Scientist: A tryptophan on a short strand stands out in my target, a DUF4248 domain-containing protein from Bacteroides caccae.

The target sequence is: MKKVKEIDDEDEWSIKGFKSFSIAAVEYFPEYTSTDAAIKRMRHDIENDAQLLADLKPTHYTHKTARLSPKQQCILFTTWGPPEIKLRGHDETPENQK

My starting nanobody, numbered sequentially rather than by an antibody scheme, is: QVQLVESGGGLVQAGGSLRLSCAASERTFSIAVMGWFRQAPGKEREFVAAINARGNRTDYADSVKGRFTISRDNNKNTISLQMNSLKPEDTAVYYCAALTAYEGGGEVISKLHWGQGTQVTVSS

Here is the predicted structure of the unmutated complex.
Amino acid sequence: MKKVKEIDDEDEWSIKGFKSFSIAAVEYFPEYTSTDAAIKRMRHDIENDAQLLADLKPTHYTHKTARLSPKQQCILFTTWGPPEIKLRGHDETPENQK
Amino acid sequence: QVQLVESGGGLVQAGGSLRLSCAASERTFSIAVMGWFRQAPGKEREFVAAINARGNRTDYADSVKGRFTISRDNNKNTISLQMNSLKPEDTAVYYCAALTAYEGGGEVISKLHWGQGTQVTVSS
Repeated sequence: MKKVKEIDDEDEWSIKGFKSFSIAAVEYFPEYTSTDAAIKRMRHDIENDAQLLADLKPTHYTHKTARLSPKQQCILFTTWGPPEIKLRGHDETPENQK
Repeated sequence: QVQLVESGGGLVQAGGSLRLSCAASERTFSIAVMGWFRQAPGKEREFVAAINARGNRTDYADSVKGRFTISRDNNKNTISLQMNSLKPEDTAVYYCAALTAYEGGGEVISKLHWGQGTQVTVSS
């Protein structure tokens, strides 16, 4: 589900504990059939967003981060929204990499 | 507690323009996404537009693309909806919505909050 309208008006999401980066990647980028492609896209989008990367710096995010802390998940959530609502960037053109 | 205050609704002729605003009254929470929904009498509430916290990601319902523009004042937790080329089918109560995220007890809880709505009426 990609739009807020398709989500129950009383929707509540809970973020508990660490989450695998690969699971988050396939959730945010379900259009990829390869988990590795989704991971590559997610790292690209993080590391080419200067403000997002700066927000993640105190959390010790690196290119090798394999698990997302609750704080890291929250920063992504406040930047991108939850995966079900996934918002597009201003000039985003998908690179078809699989 | 998040309170959302809409303003800018009113009566306008078809082809006209209107600008809605919504401000969140609390600054102690993290608002991930803000947006607009609308509900015409006898119809279900439908998505109109949304914008993320930074203002760099948006989405629009197909029925309003090219006519409506959502924007966000990053310093004030305020969003606006510029509505151009209005049609009678745009007549509805427009609700501001906010998706919040907050931490408690080692977890993050996110919830969707609603304003009270503002009436937009487009006459032919």

Colleague: That is the target's Trp13. The structures and effects I describe are computed, and real binding may differ. The starting nanobody has no reliably predicted pose.

Scientist: Is the target held more firmly with valine in place of the binder's Ala32, in CDR1, and arginine in place of Val108, in CDR3?

Colleague: No, less firmly, the prediction says. One edit adds bulk and the other charge, but without a dependable pose I can't blame either.

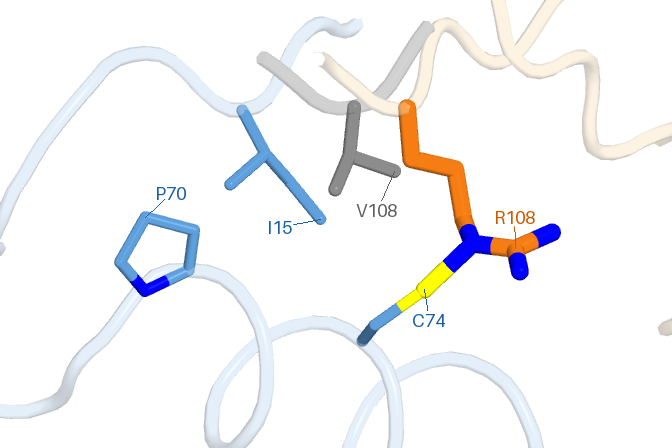
Arginine in place of Val108 near target Ile15, Pro70 and Cys74, with the old side chain gray, the new orange and the target blue. Only one of the repeated predictions is pictured each time, with dashes for its possible hydrogen bonds; only those that persist from model to model count as bonds in the text.

Scientist: Would threonine in place of Val33, with tyrosine in place of Gly55 in CDR2, give me a better binder?

Colleague: No, a predicted equivalent. Both add hydroxyl groups, but the pose stays uncertain, so I can't assign them partners.

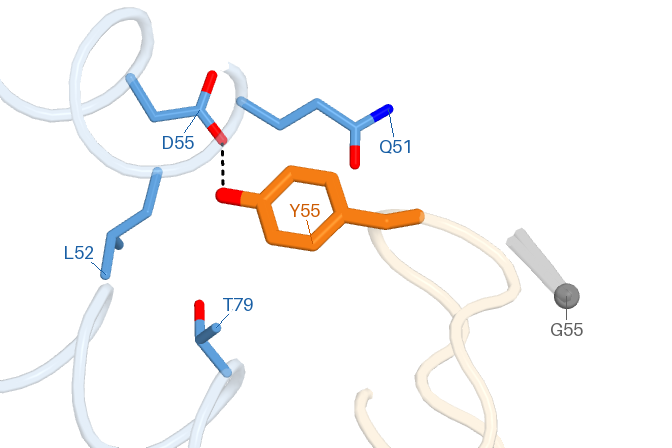
Tyrosine in place of Gly55 near target Gln51, Leu52 and Asp55, with the old binder overlaid on the new pose.

Scientist: Where does alanine in place of Val108 land relative to the parent?

Colleague: Below it, as modelled. The side chain shrinks, but there are no trustworthy contacts to explain the drop.

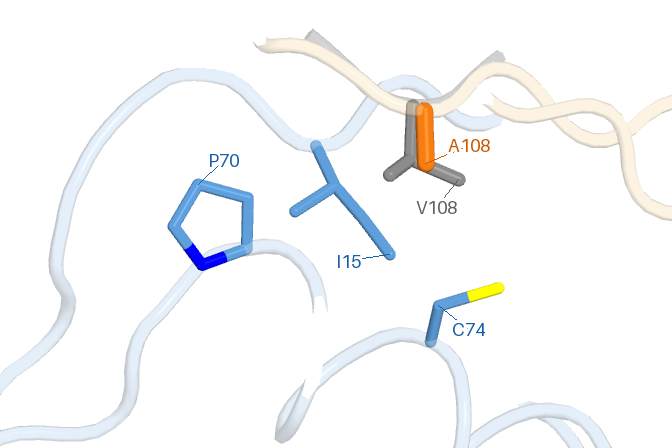
Alanine in place of Val108 near target Ile15, Pro70 and Cys74.

Scientist: What does tyrosine in place of Gly106, in CDR3, do to affinity?

Colleague: It lowers predicted affinity. Losing glycine may restrict the loop, though that is a guess with the pose unsettled.

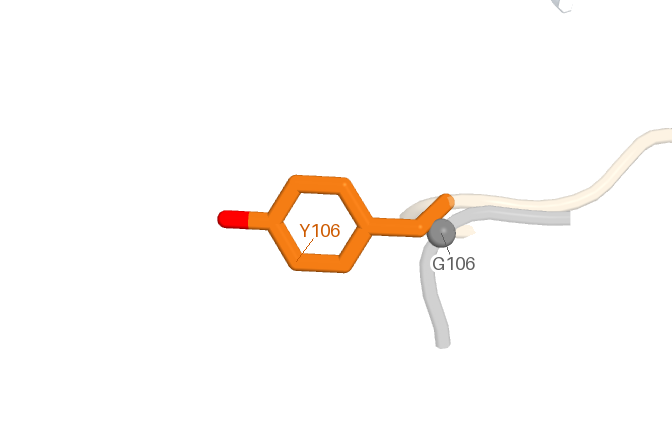
Tyrosine in place of Gly106, with no target residue close enough to draw.

Scientist: Does leucine in place of Val108 tighten the hold?

Colleague: No, the computed hold is just as firm. One hydrophobic side chain replaces another, and the placement remains unresolved.

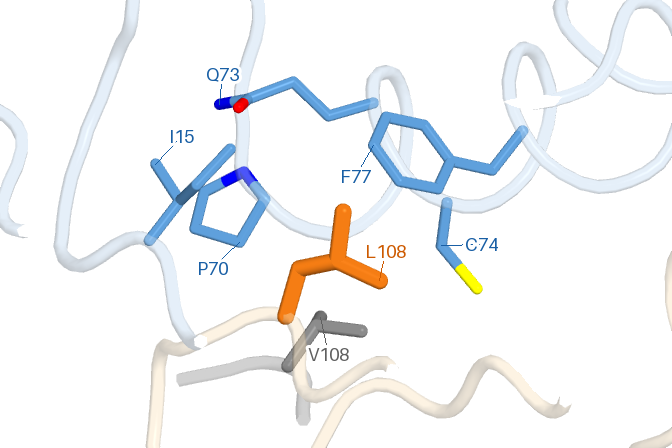
Leucine in place of Val108 near target Ile15, Cys74 and Phe77.

Scientist: Would ordering serine in place of Ala32 get me a better binder?

Colleague: No, a worse one is expected. Serine is more polar, but no reliable pose shows why that matters.

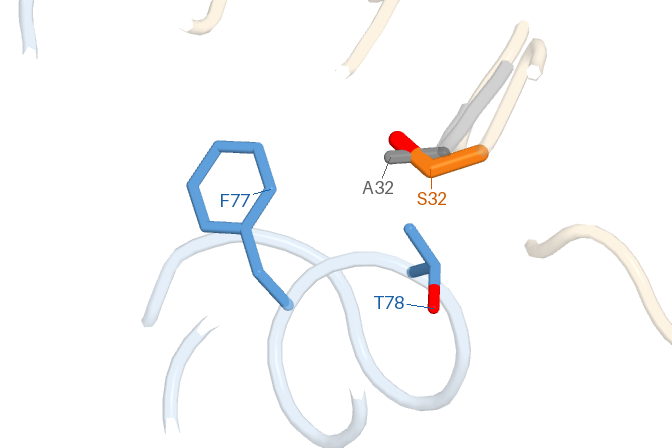
Serine in place of Ala32 near target Phe77 and Thr78.

Scientist: Where does threonine in place of Val33 land by itself?

Colleague: Below the parent in the prediction. Tyr55 may have offset this cost earlier, though neither variant docks convincingly.

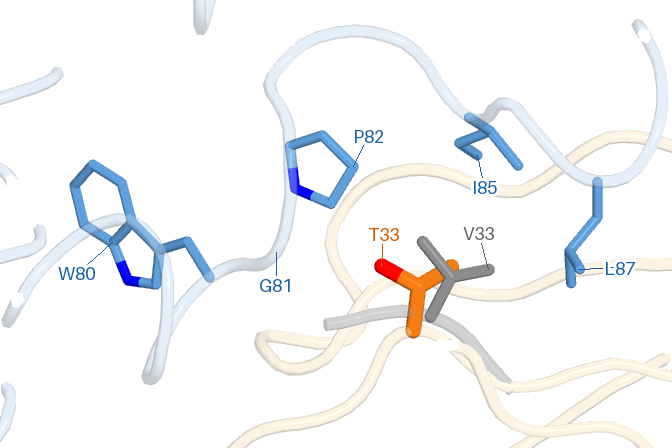
Threonine in place of Val33 near target Pro82, Ile85 and Leu87, with the old binder overlaid on the new pose.

Scientist: What happens to affinity with glutamine in place of Gly55 and phenylalanine in place of Ser110, in CDR3?

Colleague: Predicted affinity rises sharply, and this becomes the parent. A defined pose emerges, with Phe110 nestled against the target's Trp13, Ile15, Cys74 and Phe77 and forming a backbone hydrogen bond with Trp13. An aromatic ring suits that hydrophobic patch, which serine could scarcely cover. Gln55 makes no consistent contact here, but the edits come together, so I can't divide the credit.

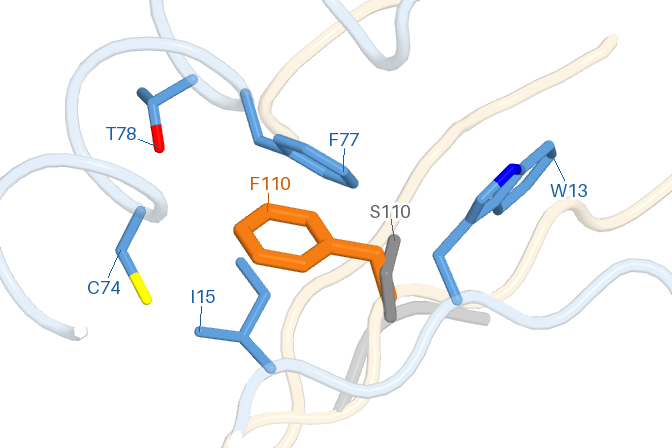
Phenylalanine in place of Ser110 among target Trp13, Ile15, Cys74, Phe77 and Thr78.

Scientist: Is the target bound more firmly with alanine in place of Gly106?

Colleague: No, about as firmly in the model. Both residues only graze the target's Ile15 and Lys16, so the extra methyl probably has little to grip.

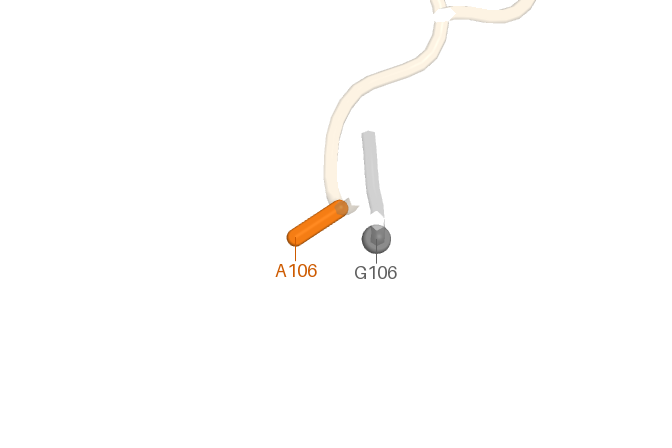
Alanine in place of Gly106, with no target residue near enough to show.

Scientist: Would tyrosine in place of Arg54, in CDR2, make a better binder?

Colleague: Yes, a better one by prediction, and it carries forward. Arg54 lies against the target's Gln51 and forms a salt bridge with its Asp55, whereas tyrosine just brushes both. The pose shifts, however, bringing the binder's framework Phe37 onto target Leu87, and Phe47 onto Leu87 and Arg88. I infer that this packing outweighs the lost bridge.

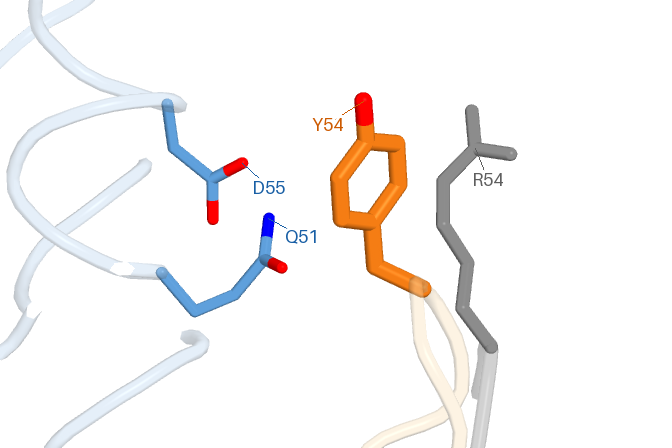
Tyrosine in place of Arg54 near target Gln51 and Asp55, with the old binder overlaid on the new pose.

Scientist: How does phenylalanine in place of Leu99, in CDR3, compare with the parent?

Colleague: It is predicted far below. Leucine fits against the target's Pro82 and Leu87, and with phenylalanine the pose becomes unreliable. The rigid ring may be too large for that space.

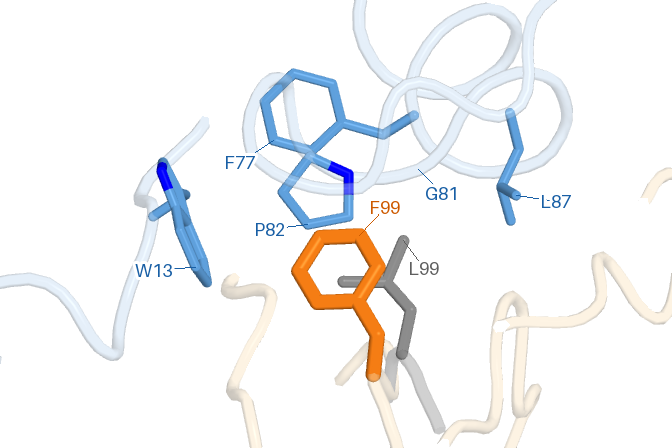
Phenylalanine in place of Leu99 near target Trp13, Pro82 and Leu87.

Scientist: What does that edit do to affinity alongside proline in place of Ala53, in CDR2?

Colleague: Computed affinity falls steeply, and the pose is again lost. Ala53 has no lasting target contact in the parent. Phe99 alone causes a similar collapse, so I can only say that proline doesn't rescue it.

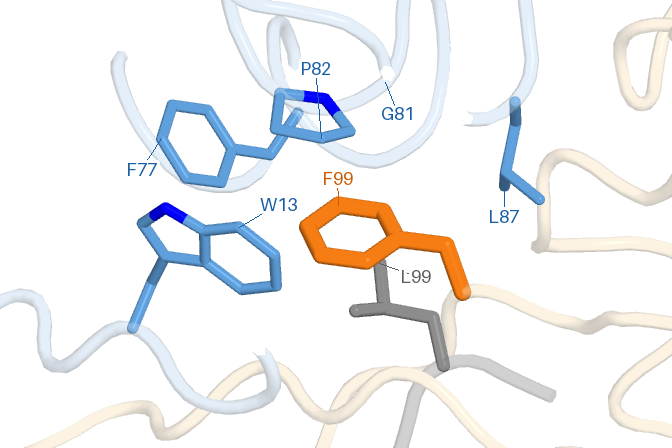
Phenylalanine in place of Leu99 in the paired variant, near target Phe77, Pro82 and Leu87.

Scientist: Does isoleucine in place of Leu112, in CDR3, strengthen the hold?

Colleague: Yes, the modelled hold is firmer, making this the parent. Isoleucine keeps the backbone hydrogen bond with target Asp11 and the packing against Asp11 and Trp13, but loses Ile85. Those contacts don't explain the gain. Branching near the backbone might favor an extended shape alongside the target's strand.

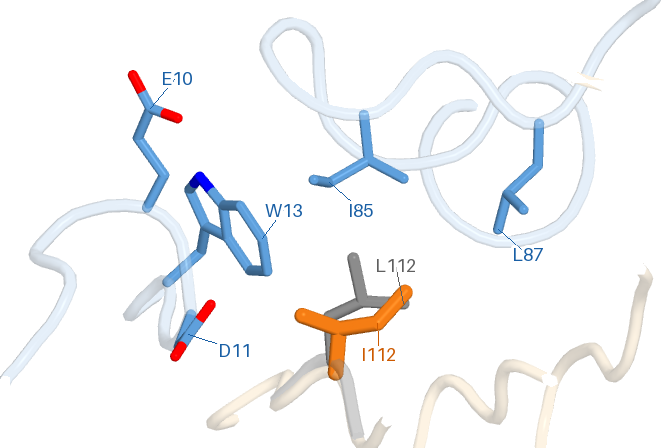
Isoleucine in place of Leu112 near target Asp11, Trp13 and Ile85.

Scientist: On this parent, would alanine in place of Val108 be a better binder to order?

Colleague: No, an equivalent one is expected, unlike the earlier drop. The side chain no longer reaches target Cys74, but the backbone hydrogen bond with Ile15 survives, and that may matter more here.

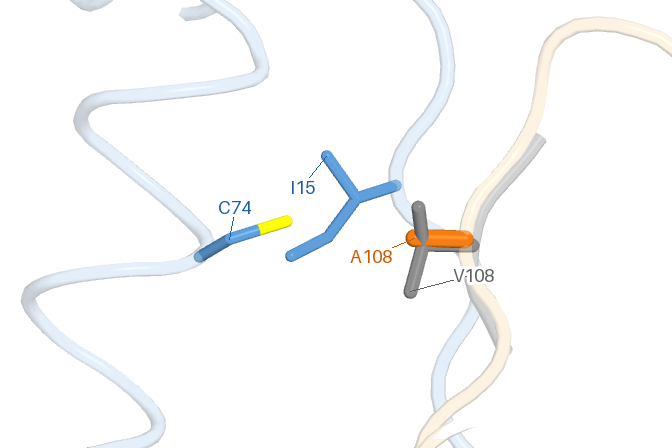
Alanine in place of Val108 beside target Ile15 and Cys74.

Scientist: Where does histidine in place of Ile112 land?

Colleague: Below the parent, as computed. Histidine leaves the target's Trp13 for Leu87 and Arg88, hydrogen bonding to the backbones of Asp11 and Arg88. The pose shifts, giving the binder's Tyr54 and Glu103 new contacts, but its Val33 loses target Thr78 and its Phe47 loses Arg88 and Gly89. The new polar bonding seems a poor trade for that packing.

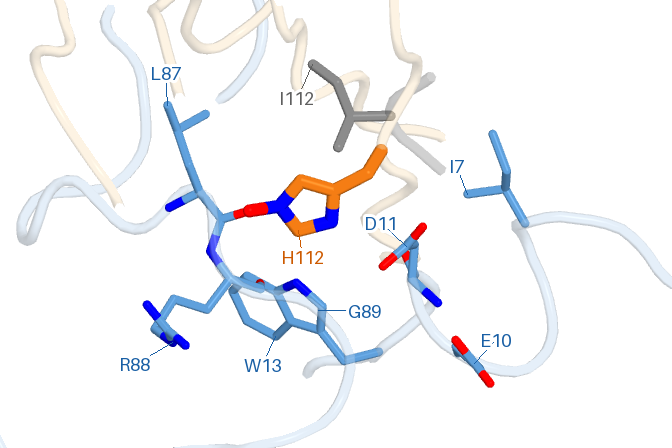
Histidine in place of Ile112 near target Asp11, Trp13, Leu87 and Arg88.

Scientist: What does glutamine in place of Glu107, with alanine in place of Val108, do to affinity?

Colleague: Nothing meaningful to predicted affinity. Gln107 still hydrogen bonds to target Ser14 and rests against Lys16, so the charge looks dispensable, and Ala108 keeps its backbone bond. Packing on Ser14 and Cys74 goes, as does Phe110's on Trp13, while the binder's Lys111 gains target Asp11.

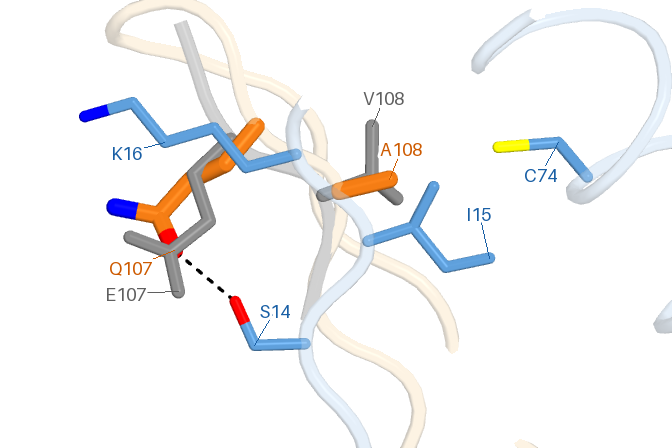
Glutamine and alanine in place of Glu107 and Val108, near target Ser14, Ile15, Lys16 and Cys74.

Scientist: Is the target held more firmly with phenylalanine in place of Val108?

Colleague: No, just as firmly in the prediction. The ring adds target Pro70 while keeping Cys74 and the backbone bond with Ile15. In this pose, side-chain size appears to matter little here.

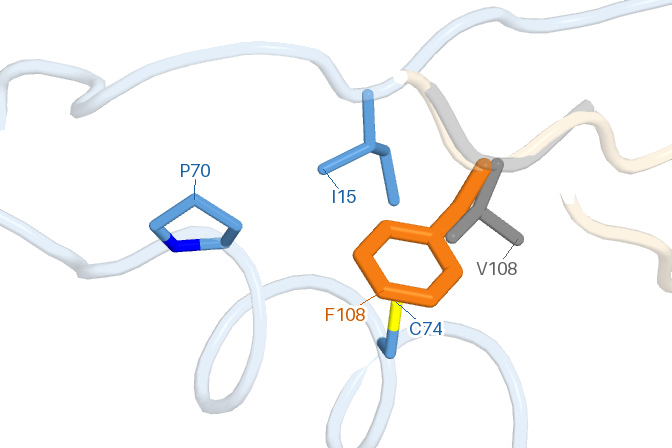
Phenylalanine in place of Val108 near target Ile15, Pro70 and Cys74.

Scientist: Would aspartate in place of Ile112 give me a better binder?

Colleague: No, a far worse one, as modelled. It keeps the backbone bond with target Asp11 and still touches Trp13, but also bonds to Arg88's backbone. The pose shifts, and despite new contacts from the binder's Ser30, Asn52 and Tyr54, its Val33 loses target Thr78 and its Phe47 loses Leu87 and Arg88. As with histidine, a polar group seems to disturb the fit, and a negative charge near Asp11 may add to the cost.

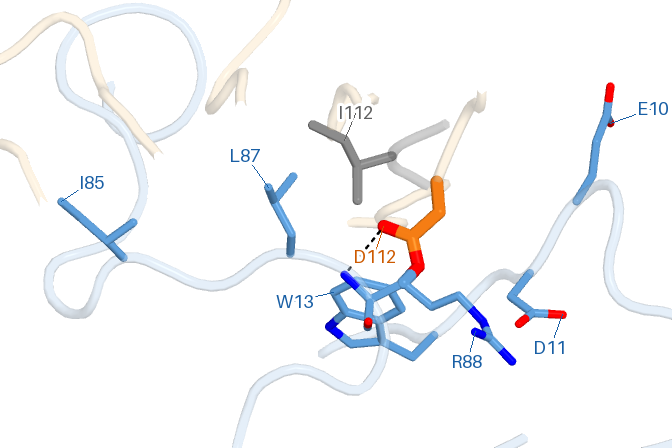
Aspartate in place of Ile112 near target Asp11, Trp13, Leu87 and Arg88.

Scientist: Which design is best overall?

Colleague: The one carrying Tyr54, Gln55, Phe110 and Ile112. It is predicted to bind far better than the start, with moderate confidence in the interface.

Its sequence is: QVQLVESGGGLVQAGGSLRLSCAASERTFSIAVMGWFRQAPGKEREFVAAINAYQNRTDYADSVKGRFTISRDNNKNTISLQMNSLKPEDTAVYYCAALTAYEGGGEVIFKIHWGQGTQVTVSS

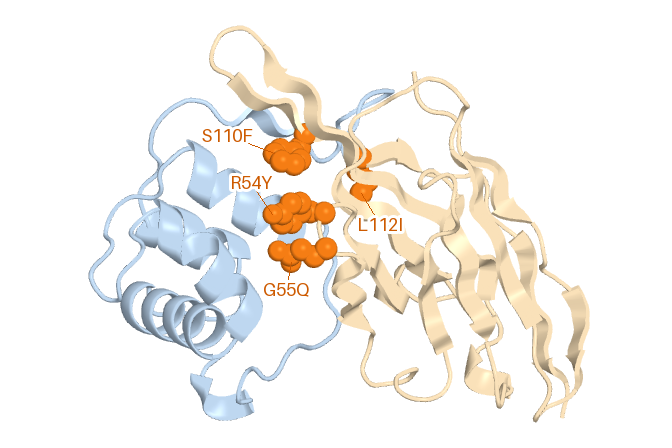
The final complex, with the target pale blue, the binder pale orange and the changed side chains as orange spheres.

Scientist: So what does this target want from a binder?

Colleague: The predictions favor a CDR3 running along the target's strand, with binder positions 108, 110 and 112 making backbone hydrogen bonds to Ile15, Trp13 and Asp11. They favor aromatic Phe110 in the hydrophobic patch and aliphatic isoleucine at 112, while 108 accepts small or large nonpolar side chains.

The target's Leu87 gathers the binder's Val33, Phe37, Phe47, Ala50 and Leu99, so keep those nonpolar. In CDR2, tyrosine is preferred to arginine at 54, apparently through the overall fit. The binder's Gln55 hydrogen bonds to target Asp55 and its Arg57 forms a salt bridge with Asp49, though no variant isolates either contribution. The predictions argue against phenylalanine at 99, and against histidine or especially aspartate at 112.